Q: What surface of the target, a bacterial PqqD family protein, does this antibody Fv cover?

Target: MNASTGQLDIKFEKNPSVVTRKVAGETILVPITKSIGNEPCLYTLDDTATFLWERLDGQRTGRDLVNELALSYEVGQEQAVTDVQAFLEQLKSVELVRSL

Starting Fv: VH: QVQLVQSGAEVKKPGSSVKVSCKASGGTIIKDSIGWVRQAPGQGLEWVGSVIVVVDKPNYARKFQGRVTITADKSSNIAYMELTSLRFEDTAVYYCARTRPPRITSSGMDYHDGMDVWGQGTTVTVSS VL: QSALTQPPSASGSPGQSVTISCTGTYNDIGRYNSVSWYQQHAGKVPKLMIFEVSKRPSGVPDRFSGSKSGNTASLTVSGLQAEDEADYYCSSYADGPNPYVFGGGTKLTVL

A model of the two together, with the target as the first chain:
């Protein structure tokens, strides 16, 4: 578990090559040009991931995401930090998001 | 709980084509991938290809490119595999199997990258 | 021809542990955490036993465990039981010419 501790001050945005859609009441992400292991891939998002995804606008920092998640879902600040750091690191590793 | 039911066994001549269906019941597969895996008599599992149902976007093993077509009809909850220019070595049981997509949560990514539901298999025999 | 190498057979006595290896390259095993393991009894359809290297689907006993080190994945069956006698296949997503690959299979015999 080697999540970066410096991401809270960095701005993040959606990778523009990823298409967002709603299917059967669930948000899905479809990368246009990249997939894991050469296989086309579709990602589904739960409600809290959708909340964070909608806020990846190139203006909000990781800290902004933490504060908004903690407020909206009544999670503790420390847990929200852990969650958002893991979220950003994992999505960056599969190129769904990028740092600015 | 999703179940996959495949079309019945086929006996085909060399040079002909076969189209196998894979119908899902007990739930939708619209967000899933349907993979096709074959097993020749006494042999191991061999991946043929897959399709992402909602976008009807296939992927094929290199060995089968040019002779396989994998499609999905999301409205009927059915996937298909068609294999053309059949040869004796295409004799096998053909399975369809579901793979659920990765799931992103607020704490990262949980996903299933395995084939968790399998059809019963369709025996295709190629003989003269 | 499989892209992933498994031993063709393995054996153990009841109550013992057996480990089955699955070796590939960085591009098929090492890079991603996408290794799965399937059990197939004779004449039956395959059953998913392990996904994401080490996770068990609901209903799979915890005596089945998976791990990975470098380019080699491993399935360990502890507390071996007669019903564990089956063929076992590994699989992975890959960056090679095939985006998904299976190992050649291992016949596990319970002595």
């Amino acid at each position: 578990m080697n999540a970066s501790t410096g991401q809270l001050d960095i701005k993040f945005e959606k990778n523009p090559s990823v298409v967002t859609r709603k299917v059967a009441g669930e948000t899905i992400l479809v990368p246009i040009t990249k997939s894991i292991g050469n296989e086309p891939c579709l990602y589904t998002l739960d409600d809290t991931a959708t909340f964070l995804w909608e806020r990846l606008d190139g203006q909000r920092t990781g800290r902004d995401l933490v504060n908004e998640l903690a407020l909206s879902y009544e999670v503790g600040q420390e847990q929200a930090v852990t969650d958002v750091q893991a979220f950003l690191e994992q999505l960056k590793s599969v190129e769904l998001v990028r740092s600015l | 709980q999703v179940q996959l039911v495949q079309s019945g066994a086929e006996v085909k001549k060399p040079g002909s084509s076969v189209k196998v269906s894979c119908k899902a019941s007990g739930g939708t597969i619209i967000k899933d991938s349907i993979g096709w895996v074959r097993q020749a008599p006494g042999q191991g599992l061999e991946w043929v290809g897959s399709v992402i149902v909602v976008v009807d976007k296939p992927n094929y093993a290199r060995k089968f490119q040019g002779r396989v077509t994998i499609t999905a009809d999301k409205s009927s909850n059915i996937a298909y595999m068609e294999l053309t220019s059949l040869r004796f070595e295409d004799t096998a049981v053909y399975y369809c199997a579901r793979t659920r997509p990765p799931r992103i949560t607020s704490s990262g990514m949980d996903y299933h990258d395995g084939m968790d539901v399998w059809g019963q298999g369709t025996t295709v025999t190629v003989s003269s | 021809q499989s892209a992933l190498t498994q031993p063709p057979s393995a054996s153990g006595s009841p109550g013992q542990s057996v480990t089955i290896s699955c070796t590939g390259t960085y591009n098929d095993i090492g890079r991603y955490n996408s290794v799965s393991w399937y059990q197939q009894h004779a004449g039956k359809v395959p059953k998913l036993m392990i996904f994401e290297v080490s996770k068990r689907p609901s209903g799979v006993p915890d005596r089945f465990s998976g791990s990975k080190s470098g380019n080699t994945a491993s399935l360990t069956v502890s507390g071996l039981q007669a019903e564990d006698e089956a063929d076992y296949y590994c699989s992975s997503y890959a960056d090679g010419p095939n985006p998904y690959v299976f190992g050649g299979g291992t016949k596990l015999t319970v002595l």

A: It covers the strand from L42 to L45, the loop just before it, nearby V23 and E26, and a helical patch including T48, F87, Q90 and L91. Heavy CDR-H3 runs along the strand to the helices, while the light chain meets the loop. Numbering is sequential along each chain; antibody residues are marked heavy or light, and unmarked residues are the target's. Every structure and outcome here comes from computation, with nothing measured in a lab.

Q: What does heavy M109→I, in CDR-H3, do?

A: It gives a predicted gain and becomes the incumbent, the best design so far. Like methionine, isoleucine rests on Y43 and hydrogen-bonds to Q90 through its backbone, but it also lies against Q90 and L91. A compact, branched hydrophobe probably fits this patch more snugly.

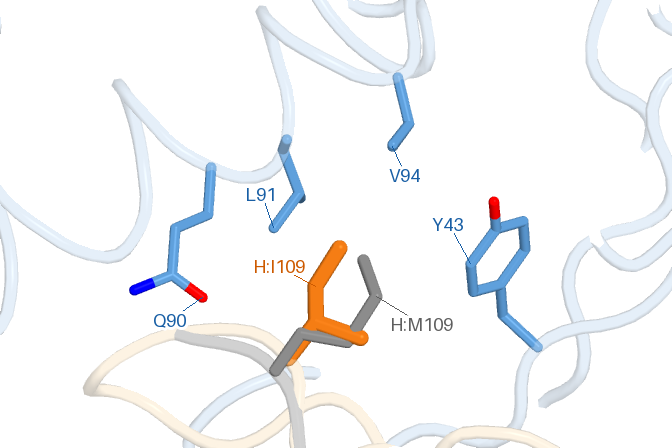
Heavy M109→I near Y43, Q90, L91 and V94, with the old side chain gray, the new one orange and the target blue. Throughout, dashed lines are the polar contacts of just the one model drawn; the text goes by what most predictions agree on, which may be fewer bonds.

Q: And heavy P102→N, in the same loop?

A: A loss is predicted. Asparagine keeps Y43 and the backbone pairing with T44, and extends that pairing to L42, but gives up proline's contact with P40. Heavy I52 and heavy V54 lose contacts too. Evidently an added hydrogen bond does not guarantee a gain.

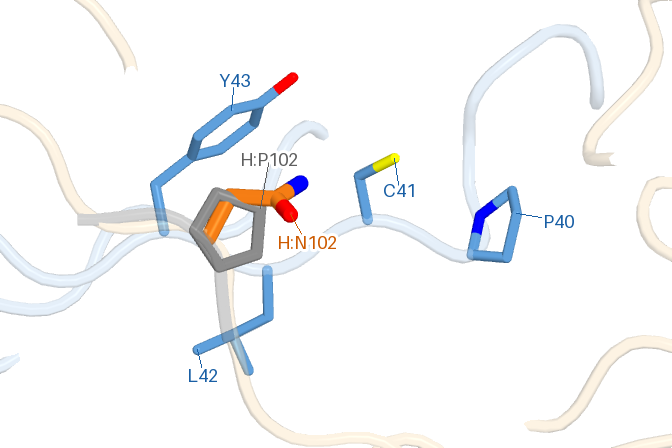
Heavy P102→N with P40, C41, L42 and Y43.

Q: How about heavy I30→V, heavy I104→K and light Y93→L?

A: The predicted loss is large, and the complex cannot be placed reliably. In the incumbent, heavy I30 touches V23, light Y93 grazes N38, and heavy I104 nestles among Y43, L45, A49, F87 and L91. Putting a charge in that greasy pocket is the likeliest cause, though it is not isolated.

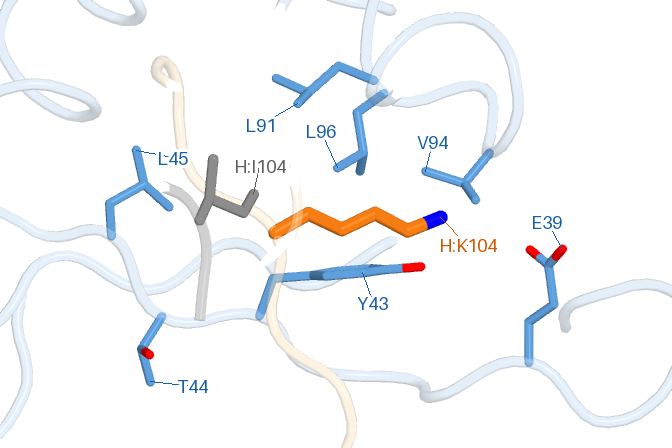
Heavy I104→K, laid onto the earlier pose, with Y43, L45, L91 and L96.

Q: What about heavy S106→T with light S34→Y and light Y93→R?

A: These bring a predicted gain, and all carry into the new incumbent. Heavy T106 trades serine's hydrogen bonds to T48 for packing against T48 and D83. Light Y34 brushes N38 and E39, where serine had no steady contact, and light R93 forms a backbone hydrogen bond with N38. Longer side chains may help reach the target loop, but the credit is shared.

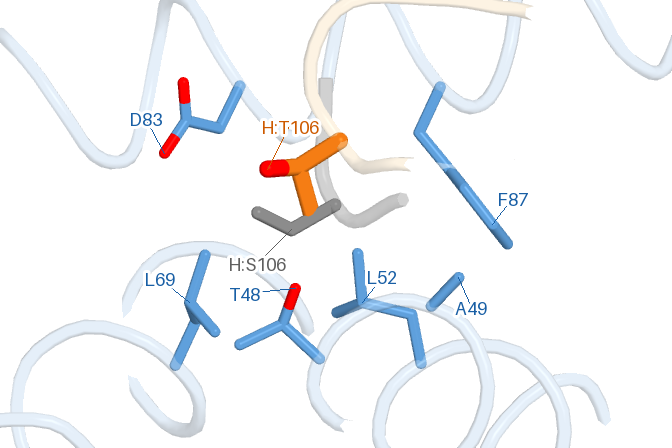
Heavy S106→T with T48, A49, D83 and F87.

Q: Heavy I29→F, heavy T106→V and light R93→Y?

A: That design shows a predicted loss. Heavy position 29 makes no steady contact either way, and heavy V106 keeps T48 and D83. Light Y93 loses the N38 bond and only skims G37, which may be the cost, although the missing threonine hydroxyl could also matter.

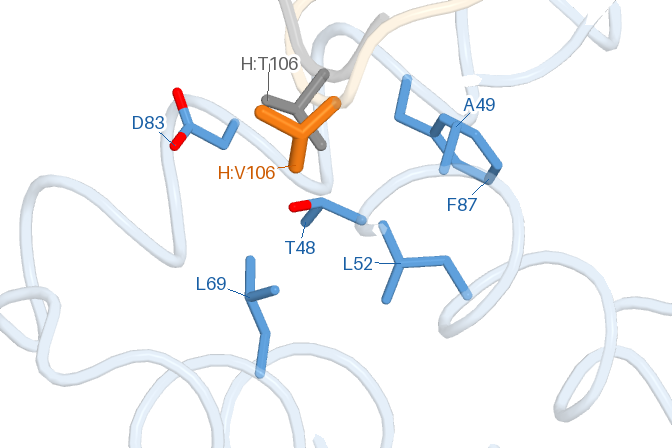
Heavy T106→V with T48, A49, D83 and F87.

Q: What follows from heavy P102→R, heavy I109→P and light D95→P?

A: A large predicted loss, with a shifted pose. Heavy P109 no longer holds Y43, Q90 or V94, and light P95 swaps a hydrogen bond to N38 for contact with G37. Heavy R102 pairs with the strand but leaves P40, and heavy R103 loses its salt bridge to E26. The prolines may restrict loop shapes the interface needs.

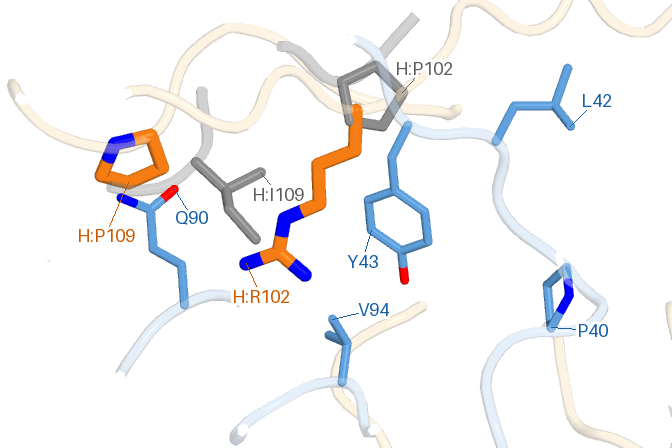
Heavy P102→R and heavy I109→P with P40, L42, Y43, Q90 and V94.

Q: And heavy P102→R with heavy M115→L and light R93→Y?

A: This too is a large predicted loss. Heavy R102 adds bonds to L42 and Y43, yet heavy R103 again parts from E26, so adjacent arginines may disturb the loop. Light Y93 exchanges the N38 bond for contact with E39, and heavy position 115 stays clear of the target.

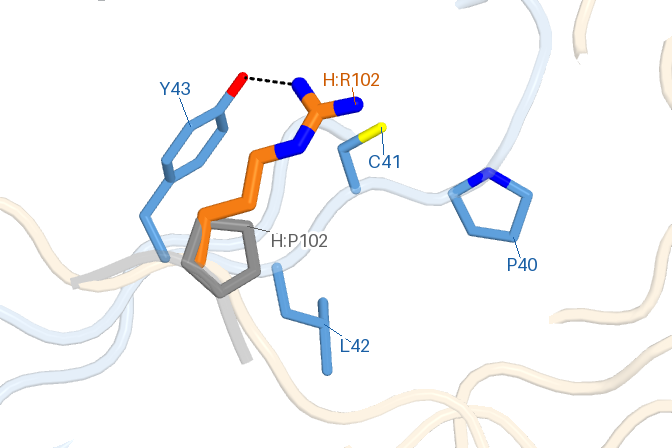
Heavy P102→R with P40, C41, L42 and Y43.

Q: How do heavy T105→Y, heavy I109→P and light A94→I fare?

A: They give a large predicted loss and no trustworthy pose. Previously heavy T105 lay against D46, light A94 grazed N38, and heavy I109 covered Y43, Q90 and V94. Heavy P109 now appears in two large losses, making it a suspect, but never alone.

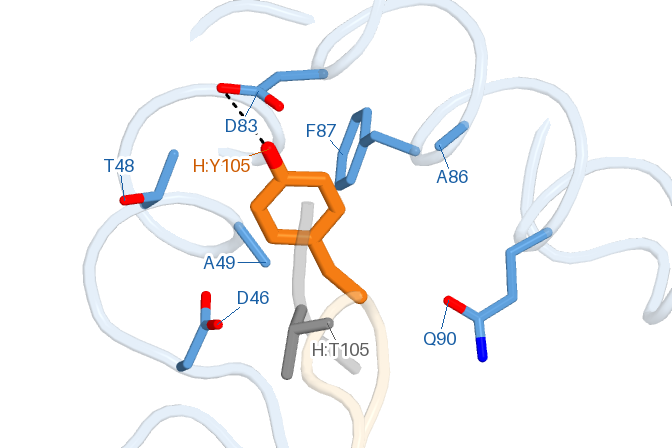
Heavy T105→Y with D46, T48, A49 and Q90.

Q: Heavy T105→H by itself?

A: The prediction is essentially unchanged, so the incumbent stays. Histidine sits against D46 as threonine does, suggesting there is room for a polar ring. Heavy R103 gains a hydrogen bond to T44, while heavy I109 slips off V94.

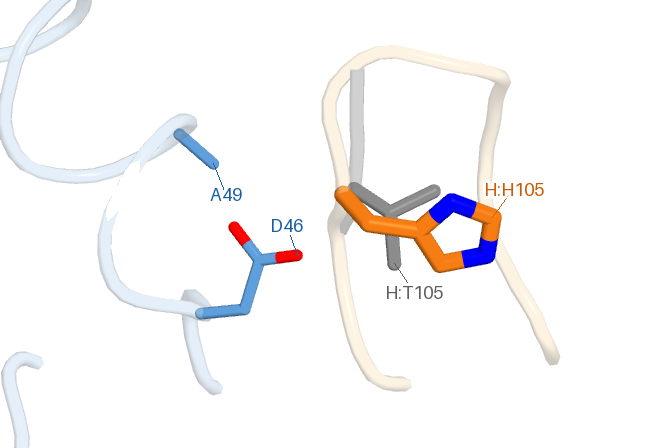
Heavy T105→H with D46 and A49.

Q: What about heavy I30→F, heavy R103→K and heavy I109→V?

A: Together they make a predicted loss. Heavy F30 still touches V23, but heavy K103 loses the E26 salt bridge and only grazes T44 and D46. Heavy V109 retains Q90 without Y43 or V94. These two shorter side chains may simply lack reach.

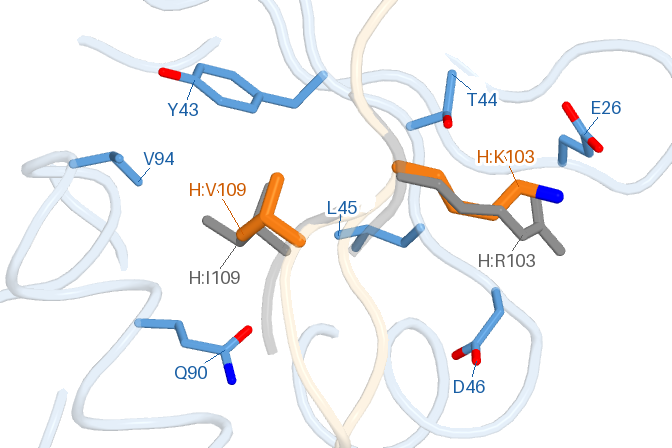
Heavy R103→K and heavy I109→V with E26, Y43, D46, Q90 and V94.

Q: Heavy P102→N, heavy T105→H and light Y32→R together?

A: The result is a predicted gain, and the incumbent takes all three. Light R32, in CDR-L1, forms a salt bridge with E95, whereas tyrosine only skimmed G37 and N38. Heavy H105 now hydrogen-bonds to D46, and heavy N102 pairs with L42 and T44. Neither heavy edit helped alone on its earlier background, which points to the salt bridge, though the edits may cooperate.

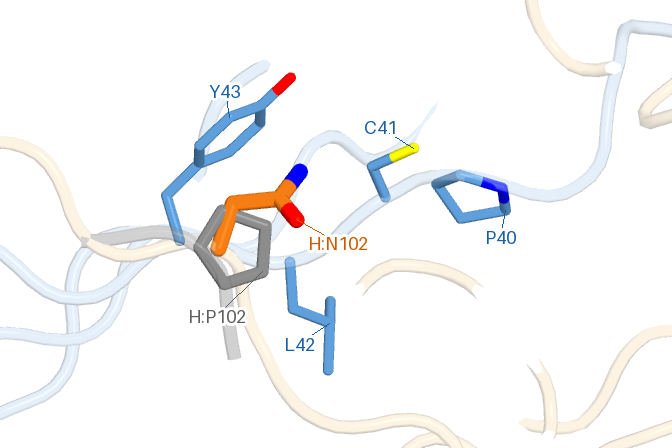
Heavy P102→N with P40, C41, L42 and Y43.

Q: How about heavy P101→M, heavy I104→G and light R32→P?

A: The predicted loss is large, and the pose moves. Glycine has no side chain for the pocket of Y43, L45, F87 and L91, and its backbone pairs with L42 instead of T44 and D46. Heavy M101 keeps L42 but trades Y43 and T44 for E39, and light P32 abandons E95. Any of these could contribute.

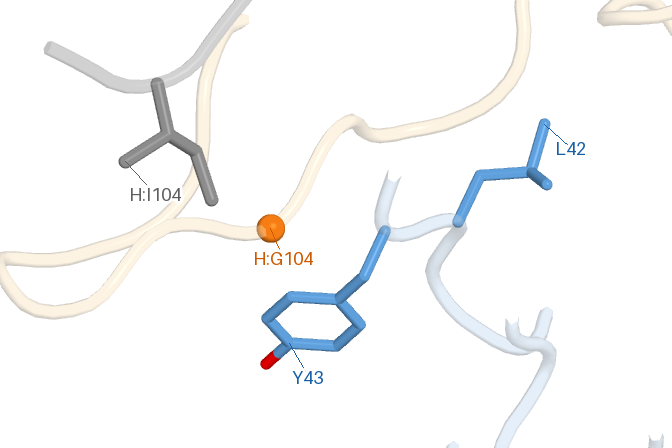
Heavy I104→G with L42 and Y43, the old binder laid onto the new pose.

Q: Heavy V54→P, heavy P101→R and heavy D113→N?

A: A predicted loss results. Heavy R101 gains a salt bridge to E26 but leaves Y43, and heavy R103 loses its hydrogen bonds to T44 and L45. Heavy P54 moves from R21 to I28 and L42, while heavy N113 loosens from C41. The new charge pair apparently cannot repay these disturbances.

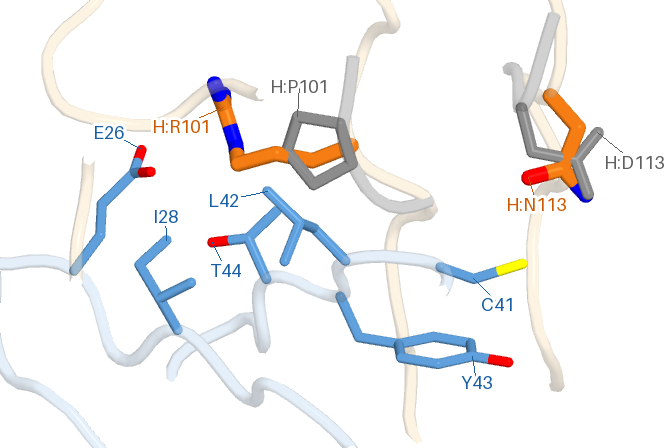
Heavy P101→R and heavy D113→N with E26, C41, L42, Y43 and T44.

Q: What do heavy D32→L, heavy P101→L and heavy I104→M do?

A: They produce a large predicted loss. Heavy M104 keeps isoleucine's partners, and heavy L32 loses only a faint touch on L42. Heavy L101 exchanges Y43 for I28, and heavy R103 again loses its bonds to T44 and L45. Removing the proline may loosen the loop, though methionine could also fit less well.

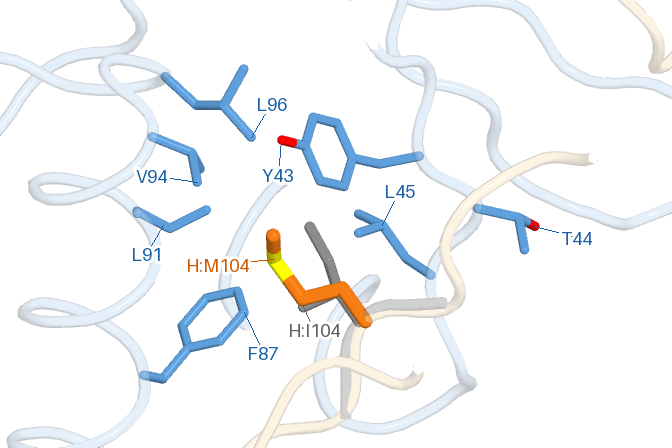
Heavy I104→M with Y43, L45, F87 and L91.

Q: And light A94→G, in CDR-L3?

A: The prediction holds level, and the edit is not kept. Alanine only brushes G37, N38 and E39, and glycine still brushes the first two, so the methyl group seems to contribute little.

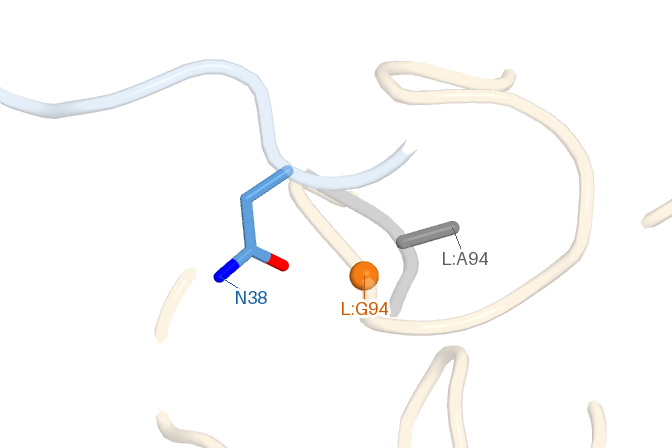
Light A94→G beside N38.

Q: Heavy I109→N, heavy Y111→F and light R93→K?

A: Here the prediction is a large loss. Heavy N109 hydrogen-bonds to Q90 but leaves V94, while heavy F111 settles against Y43 and V94. Light K93 keeps C41 but loses arginine's hydrogen bonds to the backbone of E39 and P40, perhaps because lysine lacks the broad guanidinium group. Heavy R103 also loses its bonds to E26 and T44.

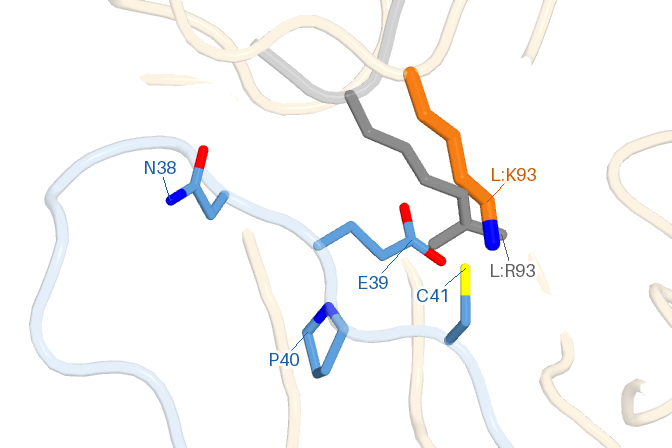
Light R93→K with N38, E39, P40 and C41.

Q: What about light Y100→H?

A: No real change is predicted, and the incumbent stands. Histidine hydrogen-bonds to E39, where tyrosine leans on it. Light R93 gains a salt bridge to E39 while heavy N59 loses its bond there, so the acid may just be exchanging partners.

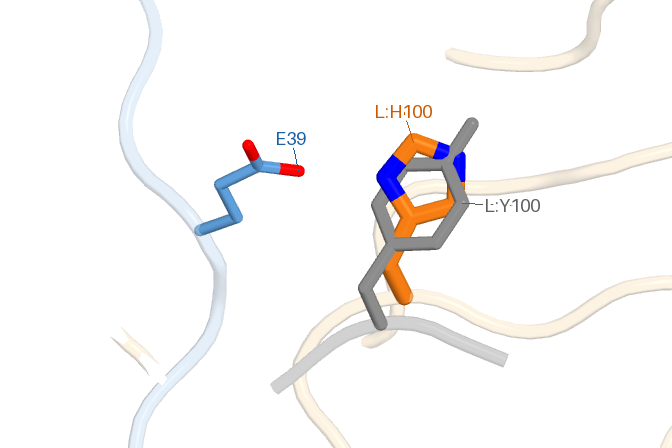
Light Y100→H beside E39.

Q: And heavy P101→N on its own?

A: This edit alone causes a large predicted loss. Asparagine keeps L42 and hydrogen-bonds to T44 but leaves Y43, and heavy R103 loses its bonds to T44 and L45. Every replacement at heavy 101 loses the Y43 contact, suggesting that proline's ring both fits the strand and braces the loop.

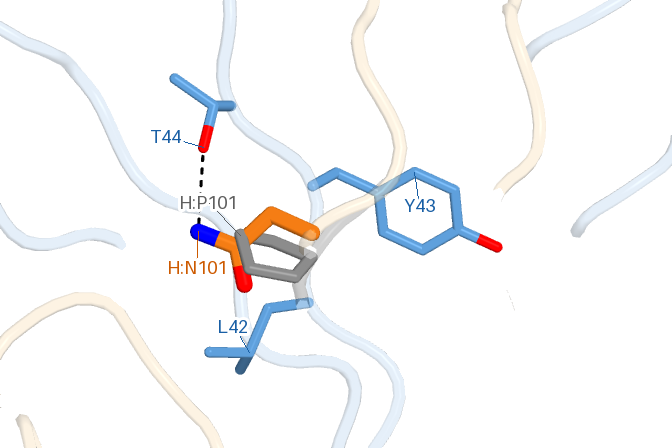
Heavy P101→N with L42, Y43 and T44.

Q: Which design is best overall?

A: The incumbent carrying heavy P102→N, heavy T105→H, heavy S106→T, heavy M109→I, light Y32→R, light S34→Y and light Y93→R. It shows a large predicted gain over the start, with a confidently modelled interface.

Final Fv: VH: QVQLVQSGAEVKKPGSSVKVSCKASGGTIIKDSIGWVRQAPGQGLEWVGSVIVVVDKPNYARKFQGRVTITADKSSNIAYMELTSLRFEDTAVYYCARTRPNRIHTSGIDYHDGMDVWGQGTTVTVSS VL: QSALTQPPSASGSPGQSVTISCTGTYNDIGRRNYVSWYQQHAGKVPKLMIFEVSKRPSGVPDRFSGSKSGNTASLTVSGLQAEDEADYYCSSRADGPNPYVFGGGTKLTVL

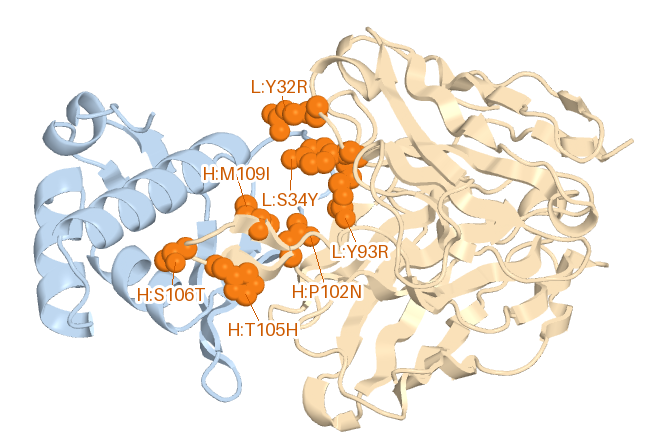
The final complex, target pale blue and antibody pale orange, with side chains that differ from the start as orange spheres.

Q: So what does this target want from a binder?

A: The predictions favor a CDR-H3 whose backbone pairs with L42, T44 and D46, braced by proline at heavy 101. They favor isoleucine at heavy 104 for the pocket of Y43, L45, F87 and L91, and at heavy 109 beside Q90 and V94. Arginine appears to suit the acidic surroundings: heavy 103 for E26, light 32 for E95, and light 93 for E39 and its neighboring backbone. Asparagine at heavy 102 depends on context, while heavy 105, light 94 and light 100 tolerate the single edits tried.

The clearest thing to avoid is replacing heavy P101. With less certainty, since these edits come in groups, the predictions also disfavor charge or glycine at heavy 104, proline or asparagine at heavy 109, arginine at heavy 102, and lysine in place of heavy R103 or light R93.